# Substitutions in an antibody Fv directed at a DUF1257 protein

The starting design is an antibody Fv modelled against a bacterial DUF1257 domain-containing protein. All structures and binding changes described here come from computational prediction and have not been measured.

Target sequence: MSHFTQVETKINDLVALKAALEELGLQFEEAAEDQLVKVRGWKGSTLTAEAKIKASKSYDIGLQLTEEGTYKLVADWWGIEEETNEEAAKIQQRIVQCYAKHKVKAEVAKQGFTLDEEQVEADGTIRLSVSRW

Starting design: VH: DVQLQESGPSLVKPSQTLSLTCSVTGDSITSRSWSWIRKFPGNRLEYMGYVEFFGSTYYNPSLKSRISITRDTSKNQYYLDLNSVTTEDTATYYCANRRLKYWGQGTLVTVSA VL: DIVLTQSPATLSVTPGNSVSLSCRASQSVDNKLHWYQQKSHESPRLLIKAANTRASGIPSRFSGSGSGTDFTLSINSVETEDFGMYFCQQSDDLPPTFGGGTKLEIK

Predicted structure:
């Protein structure tokens, strides 16, 4: 219950996020219209959010919409680390990085370019090679 | 090869603020959550608090707002400030990651007039 | 706060013999109970995480068991380097808490 903390993000596009999460193999659930989903936390504690990502057997990462139209990630990050044996910072970075990649891919396609190659560098920078038909 | 090293004074007078630095090498401090632990004479250990990878903090209620944990990401350091110390705050202070796998060597701080 | 009670306070053993150290929690901590070794003038060393999982580099003579409220650290064939303090620690609820320790000493 008191274990939930939140991380600000620039995520504002759930379509791009769904594509990113599918690539990462992470389960994603959106609330039905006018509803909220339950974000699982410590000892069955929950909070509500507009969407959630299944982070581990017992824990979710919730997406709560801000007034600015972006989503913040809310979770019991210690519980996730214990069940996954992975740093929560790396989990969050992979989600945000993959999301940003899909946002760029969508914009490239709208402008009529074809994606030829993509490369993710050690610092998380995404390099895309494109061509025009 | 994460390594942690505590630094700061070994003697602090009652009512002063105890300030310690943890220098982290082998990893960025923004890639993990970090904690302070202390061990009193008599082998009693206390988890003092932590700072999460995005800057949110948790403090043990036993410290009643006397504690502050902060970071300087440009120096790859995080800090402990403990206000209004008494002789009961005499302990060996350790920095560690939040889940207590990596520990510093510890630094003894004595609070004495 | 969750109280962890370790027993015995001191355990004397001849090297080569096996021992078991007890940690009892005041309420269930599921499997979120961890064991540390601390030798004189050293920092604590993680031995066992999540009740029964050895940390990287820990010899197989160390093992952990239990869940809920009763936990055991077992050391088969104690070696001379094993003498020192042993602490349990729970991470199930805030604040995280430690047991009072068991001193393992040569008989």
């Amino acid at each position: 219950m008191s274990h939930f903390t939140q991380v600000e993000t620039k995520i504002n596009d759930l379509v791009a996020l769904k594509a990113a999460l599918e690539e990462l193999g992470l389960q994603f659930e959106e609330a039905a219209e006018d509803q909220l989903v339950k974000v699982r936390g410590w000892k069955g504690s929950t909070l509500t959010a507009e969407a959630k990502i299944k982070a581990s057997k017992s824990y979710d990462i919730g997406l709560q919409l801000t007034e600015e139209g972006t989503y913040k990630l809310v979770a019991d990050w210690w519980g996730i680390e214990e069940e996954t044996n992975e740093e929560a910072a790396k989990i969050q970075q992979r989600i945000v990085q993959c999301y940003a990649k899909h946002k760029v891919k969508a914009e490239v396609a709208k402008q009529g370019f074809t994606l030829d190659e993509e490369q993710v560098e050690a610092d998380g920078t995404i390099r895309l090679s494109v061509s025009r038909w | 090869d994460v390594q942690l090293q505590e630094s700061g004074p070994s003697l602090v007078k009652p009512s002063q603020t105890l300030s310690l630095t943890c220098s982290v090498t082998g990893d960025s401090i923004t890639s993990r959550s970090w904690s302070w632990i202390r061990k009193f004479p008599g082998n009693r250990l206390e988890y003092m608090g932590y700072v999460e990878f995005f800057g949110s903090t948790y403090y043990n209620p036993s410290l009643k707002s006397r504690i502050s944990i902060t970071r300087d990401t440009s120096k790859n350091q995080y800090y402990l400030d403990l206000n209004s110390v008494t002789t009961e705050d005499t302990a060996t202070y350790y920095c560690a990651n939040r889940r207590l796998k990596y520990w510093g060597q510890g630094t003894l701080v004595t609070v004495s007039a | 706060d969750i109280v962890l009670t370790q027993s015995p306070a001191t355990l004397s053993v001849t090297p080569g013999n096996s021992v078991s150290l007890s940690c009892r929690a005041s309420q269930s901590v599921d499997n979120k109970l961890h064991w540390y070794q601390q030798k004189s003038h050293e920092s604590p060393r993680l031995l066992i995480k999540a009740a029964n999982t050895r940390a990287s580099g820990i010899p197989s003579r160390f093992s952990g068991s239990g869940s809920g409220t009763d936990f055991t650290l077992s050391i088969n064939s104690v070696e001379t380097e094993d003498f020192g303090m042993y602490f349990c620690q729970q991470s199930d609820d805030l604040p995280p808490t430690f047991g009072g320790g068991t001193k393992l000493e040569i008989k």

Residues are numbered sequentially along each chain. Binder residues are marked HC (heavy chain) or LC (light chain), and unmarked residues belong to the target.

HC Y47, Y50, R98 and R99 and LC S91, L94 and P96 surround the target's helical W78. CDR-H2 lies across a strand (T5 to V7) and the helical residues W77, A88, A89 and Q92. HC R32, R98 and R99 form salt bridges with acidic E81 and E87, while the light chain reaches W42, K43, Y59, E82 and N85. Each variant is built on and compared with the template, the best design up to that point.

## 1. LC D30E, LC D92S

In complex with the target, the LC D30E/D92S variant is predicted to reduce affinity. In CDR-L3, LC S92 keeps the backbone hydrogen bond to W42 but lacks the charge to pair with K43, which turns to LC D93. In CDR-L1, LC E30 loses the aspartate's marginal contact with K43, and LC K32 no longer bonds to Y59. The replacement salt bridge may not offset these losses, and the template is unchanged.

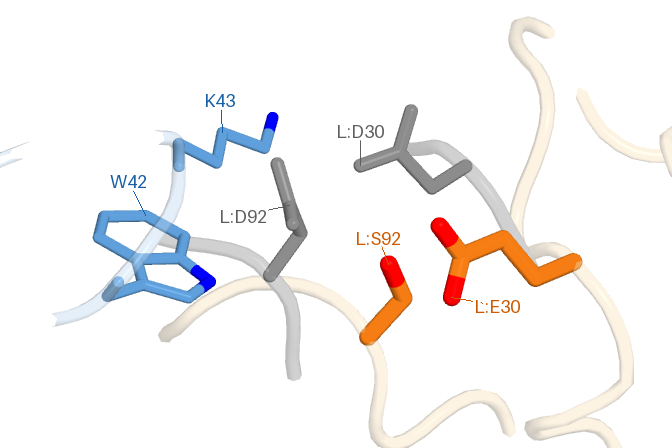
LC D92S and D30E near target W42 and K43, with old side chains gray, new ones orange and target residues blue. Dashes in these pictures mark polar contacts in a single prediction; the text goes by what most predictions agree on, which may be fewer bonds.

## 2. HC Y50D, HC F54M, HC R99H, LC S28F

The binder carrying HC Y50D, F54M and R99H with LC S28F is predicted to outperform the template. In CDR-H3, HC H99 still packs on W78 and E81, but a hydrogen bond to E81 replaces the salt bridges to E81 and E87. HC M54 keeps V7 and W77 while releasing T5 and Q6, and HC S56 now rests on T5. HC D50 only grazes W78, and LC F28 gives up a backbone hydrogen bond to K43. These changes are mostly losses and do not explain the gain. All four substitutions enter the template.

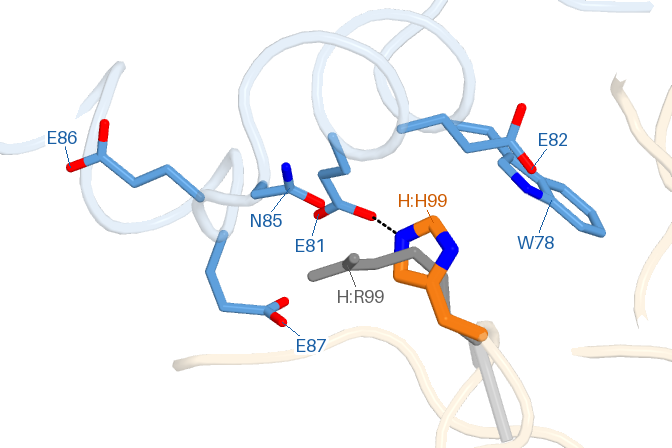
HC R99H with target W78, E81, E82 and E87.

## 3. HC M54N, HC K101E

Binding with HC M54N and K101E is predicted to improve. HC N54 trades methionine's packing on V7 and W77 for hydrogen bonds to T5 and the Q6 backbone. A short amide plausibly suits the exposed polar groups of this strand. HC 101 makes no stable target contact as either residue, although its charge reversal could act indirectly. Both substitutions are carried forward.

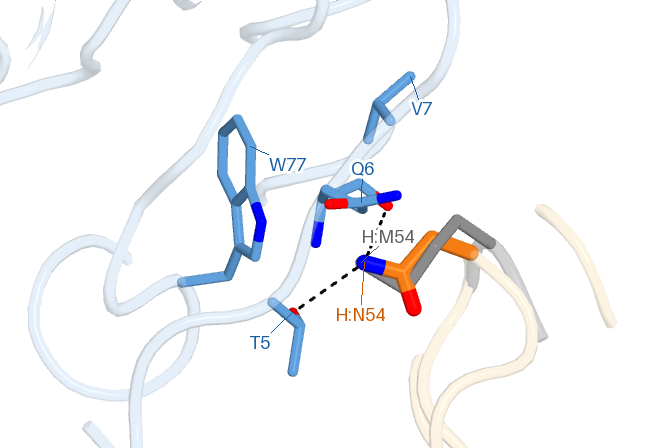
HC M54N beside target T5, Q6, V7 and W77.

## 4. HC F53M, LC K49S, LC D92Y, LC D93Q

The variant combining HC F53M with LC K49S, D92Y and D93Q is expected to reduce affinity sharply, and it cannot be placed reliably on the target. In the template, HC F53 fills a largely hydrophobic patch formed by V7, W77, A88, A89 and Q92. LC K49 bonds to N85, LC D92 pairs with K43, and LC D93 brushes W42. Losing the ring, the polar contacts or both could be responsible. The template stands.

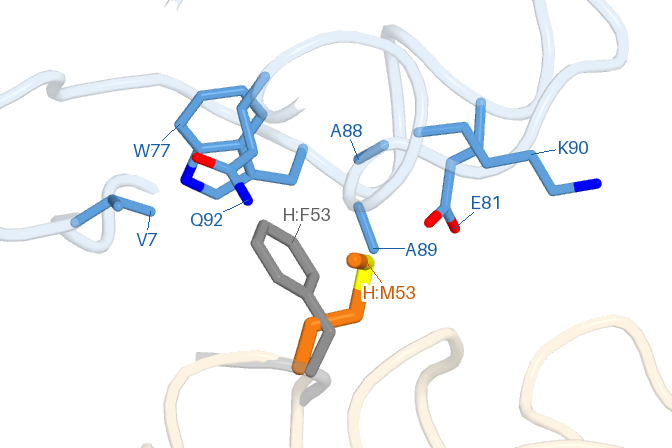
HC F53M, laid onto the template's pose, with target V7, W77, A88, A89 and Q92.

## 5. HC E52D, LC S91P

With HC E52D and LC S91P, the binder falls far below the template in predicted binding. The shorter HC D52 loses glutamate's hydrogen bond and packing with T5, and HC N54 also stops bonding to T5. LC P91 packs on E82 but has no hydroxyl to bond with it. The salt bridges from LC K32 to E82 and LC D92 to K43 disappear too. New contacts, including a hydrogen bond from HC H99 to E82, apparently do not compensate. Neither substitution is kept.

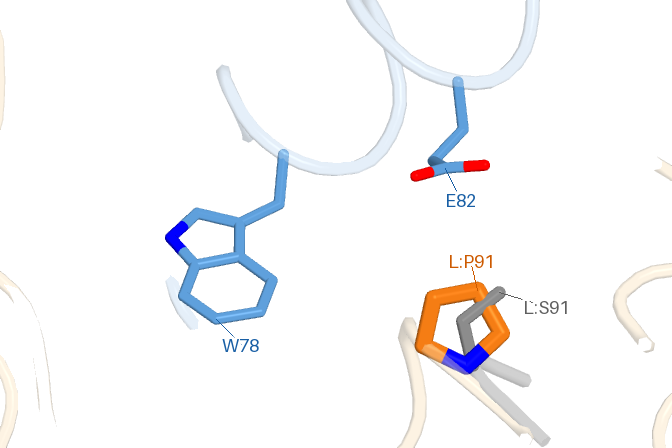
LC S91P next to target W78 and E82.

## 6. HC S31N, HC S33D

Predicted binding with HC S31N and S33D worsens greatly, and the model finds no dependable arrangement of the complex. Both CDR-H1 serines lie at the fringe of E87, with HC S31 also near A89. Their faint contacts explain little, but an aspartate might be repelled by this acidic surface, or larger side chains might disturb the loop. The serines remain.

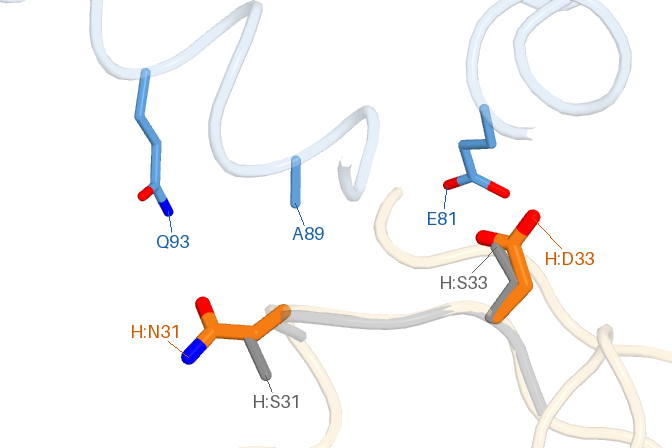
HC S31N and S33D, laid onto the template's pose, with target E81, A89 and Q93.

## 7. HC S33F, HC R98Y, LC S91A, LC P96A

The HC S33F/R98Y, LC S91A/P96A variant is computed to lower affinity severely, leaving its position on the target uncertain. In the template, HC R98 packs on W78 and pairs with E81, LC S91 bonds to E82, and LC P96 lies against W78. The substitutions remove a charge, a hydroxyl and a ring from this region and add bulk at HC 33, near E87. Their effects cannot be separated, and none is retained.

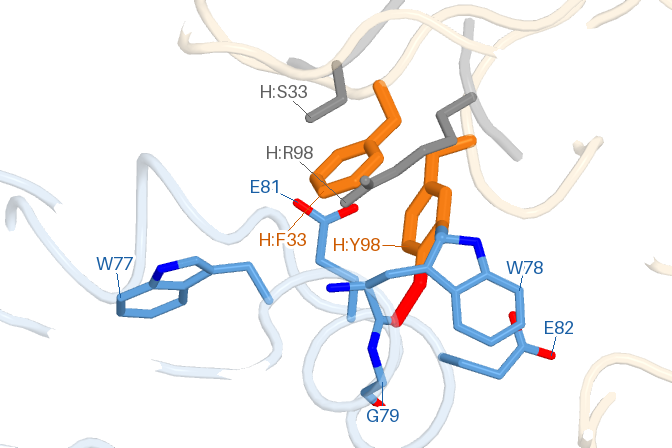
HC R98Y and S33F with target W77, W78, E81 and E82.

## 8. LC S91N, LC P96V

The binder carrying LC S91N and P96V roughly matches the template in predicted binding. LC N91 preserves the hydrogen bond to E82 and adds packing on M1, while LC V96 packs on W78 as proline does. Each keeps the chemical role of the residue it replaces, which probably accounts for the tolerance. The template is unchanged.

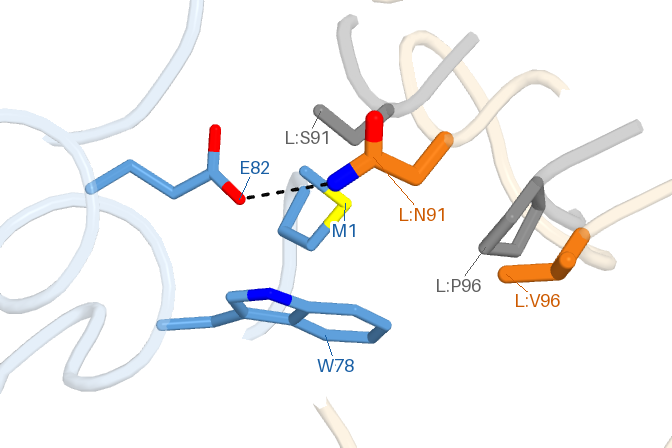
LC S91N and P96V with target M1, W78 and E82.

## 9. HC F53W, LC P96Y

Binding with HC F53W and LC P96Y is predicted to weaken markedly. HC W53 touches the same residues as phenylalanine, and LC Y96 adds a hydrogen bond to its packing on W78. The contacts therefore do not explain the loss, though either larger ring may strain a closely fitted site. Both substitutions are dropped.

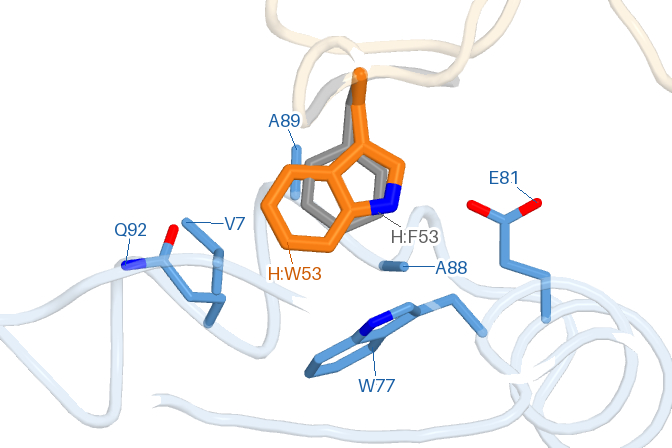
HC F53W against target V7, W77, A88, A89 and Q92.

## 10. HC D50Y, LC K32R

In the modelled complex, the HC D50Y/LC K32R variant enhances affinity. HC D50 has no stable target contact, whereas the restored tyrosine packs on W78. LC R32 keeps lysine's salt bridge to E82 and adds packing on W42 and E82, as suits a broad, flat guanidinium group. HC H99 shifts its packing from E81 to W78, and LC S91 loses its bond to E82. Better coverage of the two tryptophans is a plausible cause of the gain. Both substitutions join the template.

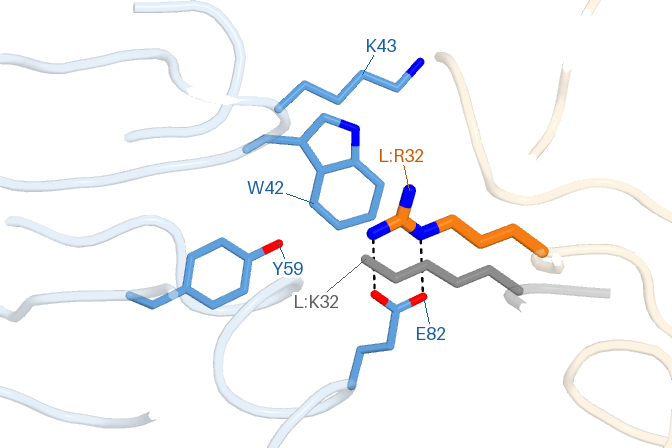
LC K32R among target W42, K43, Y59 and E82.

## 11. HC T30S, HC R98V

The binder with HC T30S and R98V is expected to bind far less well than the template. HC 30 stays marginal to A89, but the short, uncharged HC V98 loses the E81 salt bridge and scarcely reaches W78. HC F53 also leaves Q92, and HC D27 approaches the like-charged E87. Loss of the arginine is the likelier cause, although it is not tested alone. The template stands.

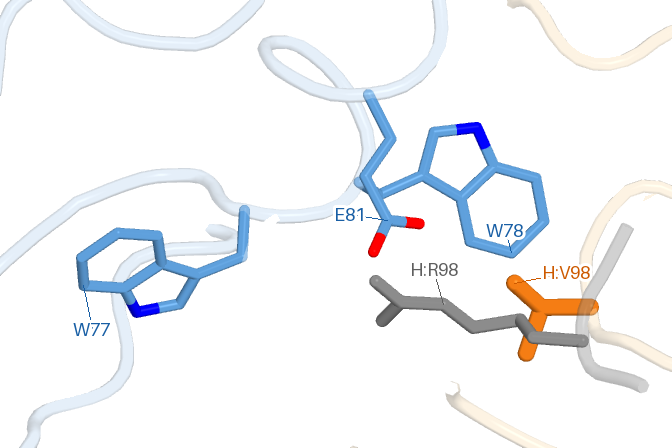
HC R98V with target W77, W78 and E81.

## 12. HC F53M, HC R98V

Predicted binding with HC F53M and R98V drops steeply, and no trustworthy binding mode emerges. The pair removes both the ring lying on V7 and W77 and the arginine spanning W78 and E81. Variant 11 shares HC R98V yet keeps a defined pose, which suggests that methionine at HC 53 does further harm. Neither is adopted.

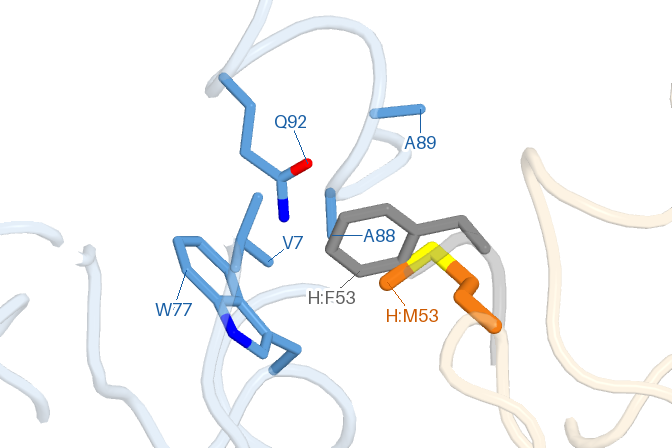
HC F53M with target V7, W77, A88, A89 and Q92.

## 13. HC E52N, LC L94W

The HC E52N/LC L94W variant is predicted to reduce affinity by a wide margin. HC N52 loses the hydrogen bond and packing with T5, echoing aspartate in variant 5. LC W94 keeps leucine's contacts with H3 and W78 and adds M1, while HC Y50 and Y58 gain bonds to H3. However, HC H99 loses its W78 packing and E81 bond, and LC R32 leaves W42. Contacts near the target's N-terminus seem a poor exchange for these, and the template is kept.

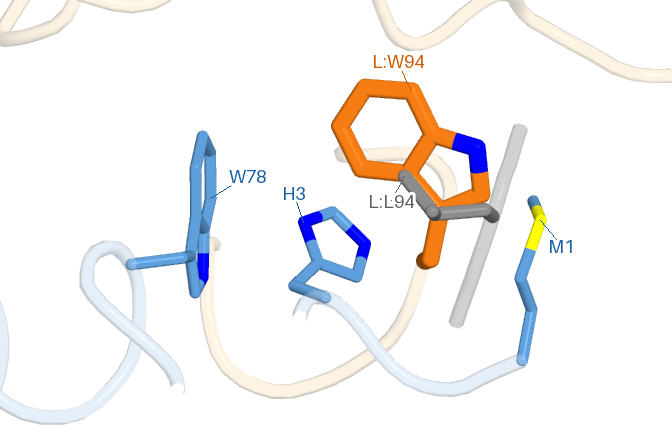
LC L94W beside target M1, H3 and W78.

## 14. HC R32N, HC N54S, HC R98W, LC K49Q

Carrying HC R32N, N54S and R98W with LC K49Q, the binder greatly underperforms the template in predicted binding and has no reliable placement. The substitutions remove the arginines that pair with E87 and E81, along with the amide that bonds to T5 and Q6. LC K49 only skims N85 in this template. Losing positive charge against an acidic surface is a reasonable explanation, but no single cause is isolated. None is carried forward.

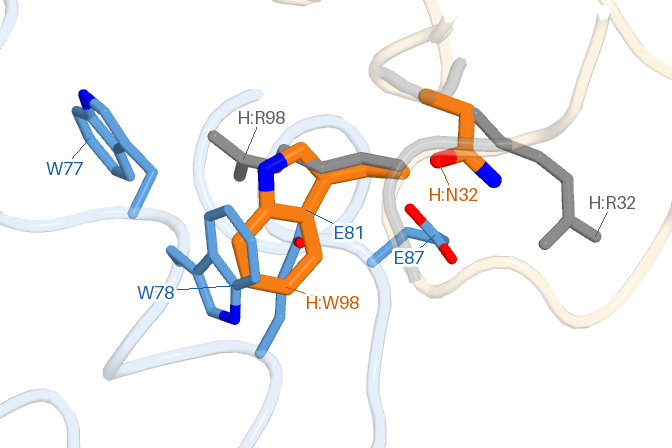
HC R98W and R32N, laid onto the template's pose, with target W77, W78, E81 and E87.

## 15. HC Y50V, LC R32K

Binding with HC Y50V and LC R32K is computed to worsen. HC V50 no longer reaches W78, and LC K32 only brushes W42, Y59 and E82, without a salt bridge. Renewed contacts from LC S91 to E82 and LC P96 to W78 appear insufficient. The result mirrors variant 10 but again leaves the two positions unseparated. The template is unchanged.

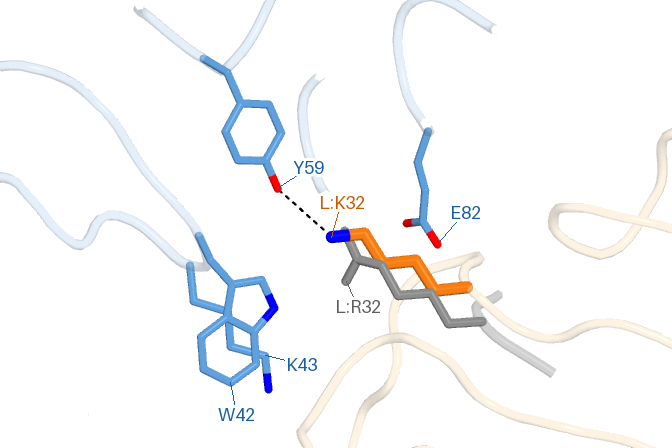
LC R32K among target W42, K43, Y59 and E82.

## 16. HC S31Y, HC F53L

The HC S31Y/F53L variant is predicted to weaken affinity substantially, and its orientation on the target is unresolved. Leucine is hydrophobic but may not reproduce the flat phenyl ring's fit between V7, W77 and the A88 helix. Tyrosine may also crowd the edge near E87 and A89, which serine only grazes. Both substitutions are discarded.

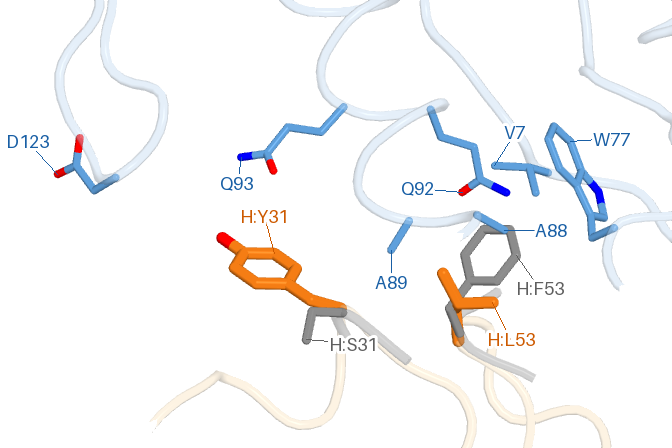
HC F53L and S31Y with target V7, W77, A88, A89, Q92 and Q93.

## The final design and the target's preferences

The best design is variant 10, which has a confidently modelled interface and is predicted to bind far better than the start. It differs from the start by HC F54N, R99H and K101E and LC S28F and K32R.

Final design: VH: DVQLQESGPSLVKPSQTLSLTCSVTGDSITSRSWSWIRKFPGNRLEYMGYVEFNGSTYYNPSLKSRISITRDTSKNQYYLDLNSVTTEDTATYYCANRHLEYWGQGTLVTVSA VL: DIVLTQSPATLSVTPGNSVSLSCRASQFVDNRLHWYQQKSHESPRLLIKAANTRASGIPSRFSGSGSGTDFTLSINSVETEDFGMYFCQQSDDLPPTFGGGTKLEIK

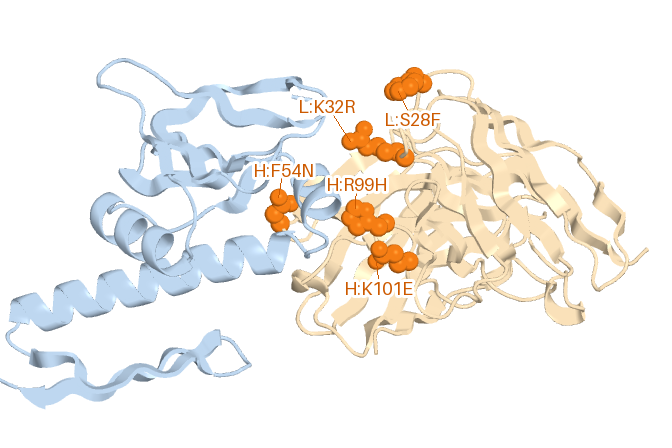
The final complex, with the target pale blue, the binder pale orange and side chains that differ from the start as orange spheres.

The predictions favor enclosing W78 with HC Y50, R98 and H99 and LC L94, and covering the V7/W77 patch with phenylalanine at HC 53. They favor arginines facing the target's glutamates: HC R98 at E81, HC R32 at E87, and LC R32 at E82, where it also packs on W42. Along the T5 strand, they favor hydrogen bonding from a long glutamate at HC 52 and an asparagine at HC 54. LC D92 supplies the negative charge for K43.

Because every variant combines substitutions, these individual preferences are inferences. Conservative changes at LC 91 and 96 appear tolerated. The predictions argue against replacing HC F53 or R98, shortening HC E52, enlarging the CDR-H1 serines at HC 31 and 33, or placing bulky aromatics at LC 94 and 96.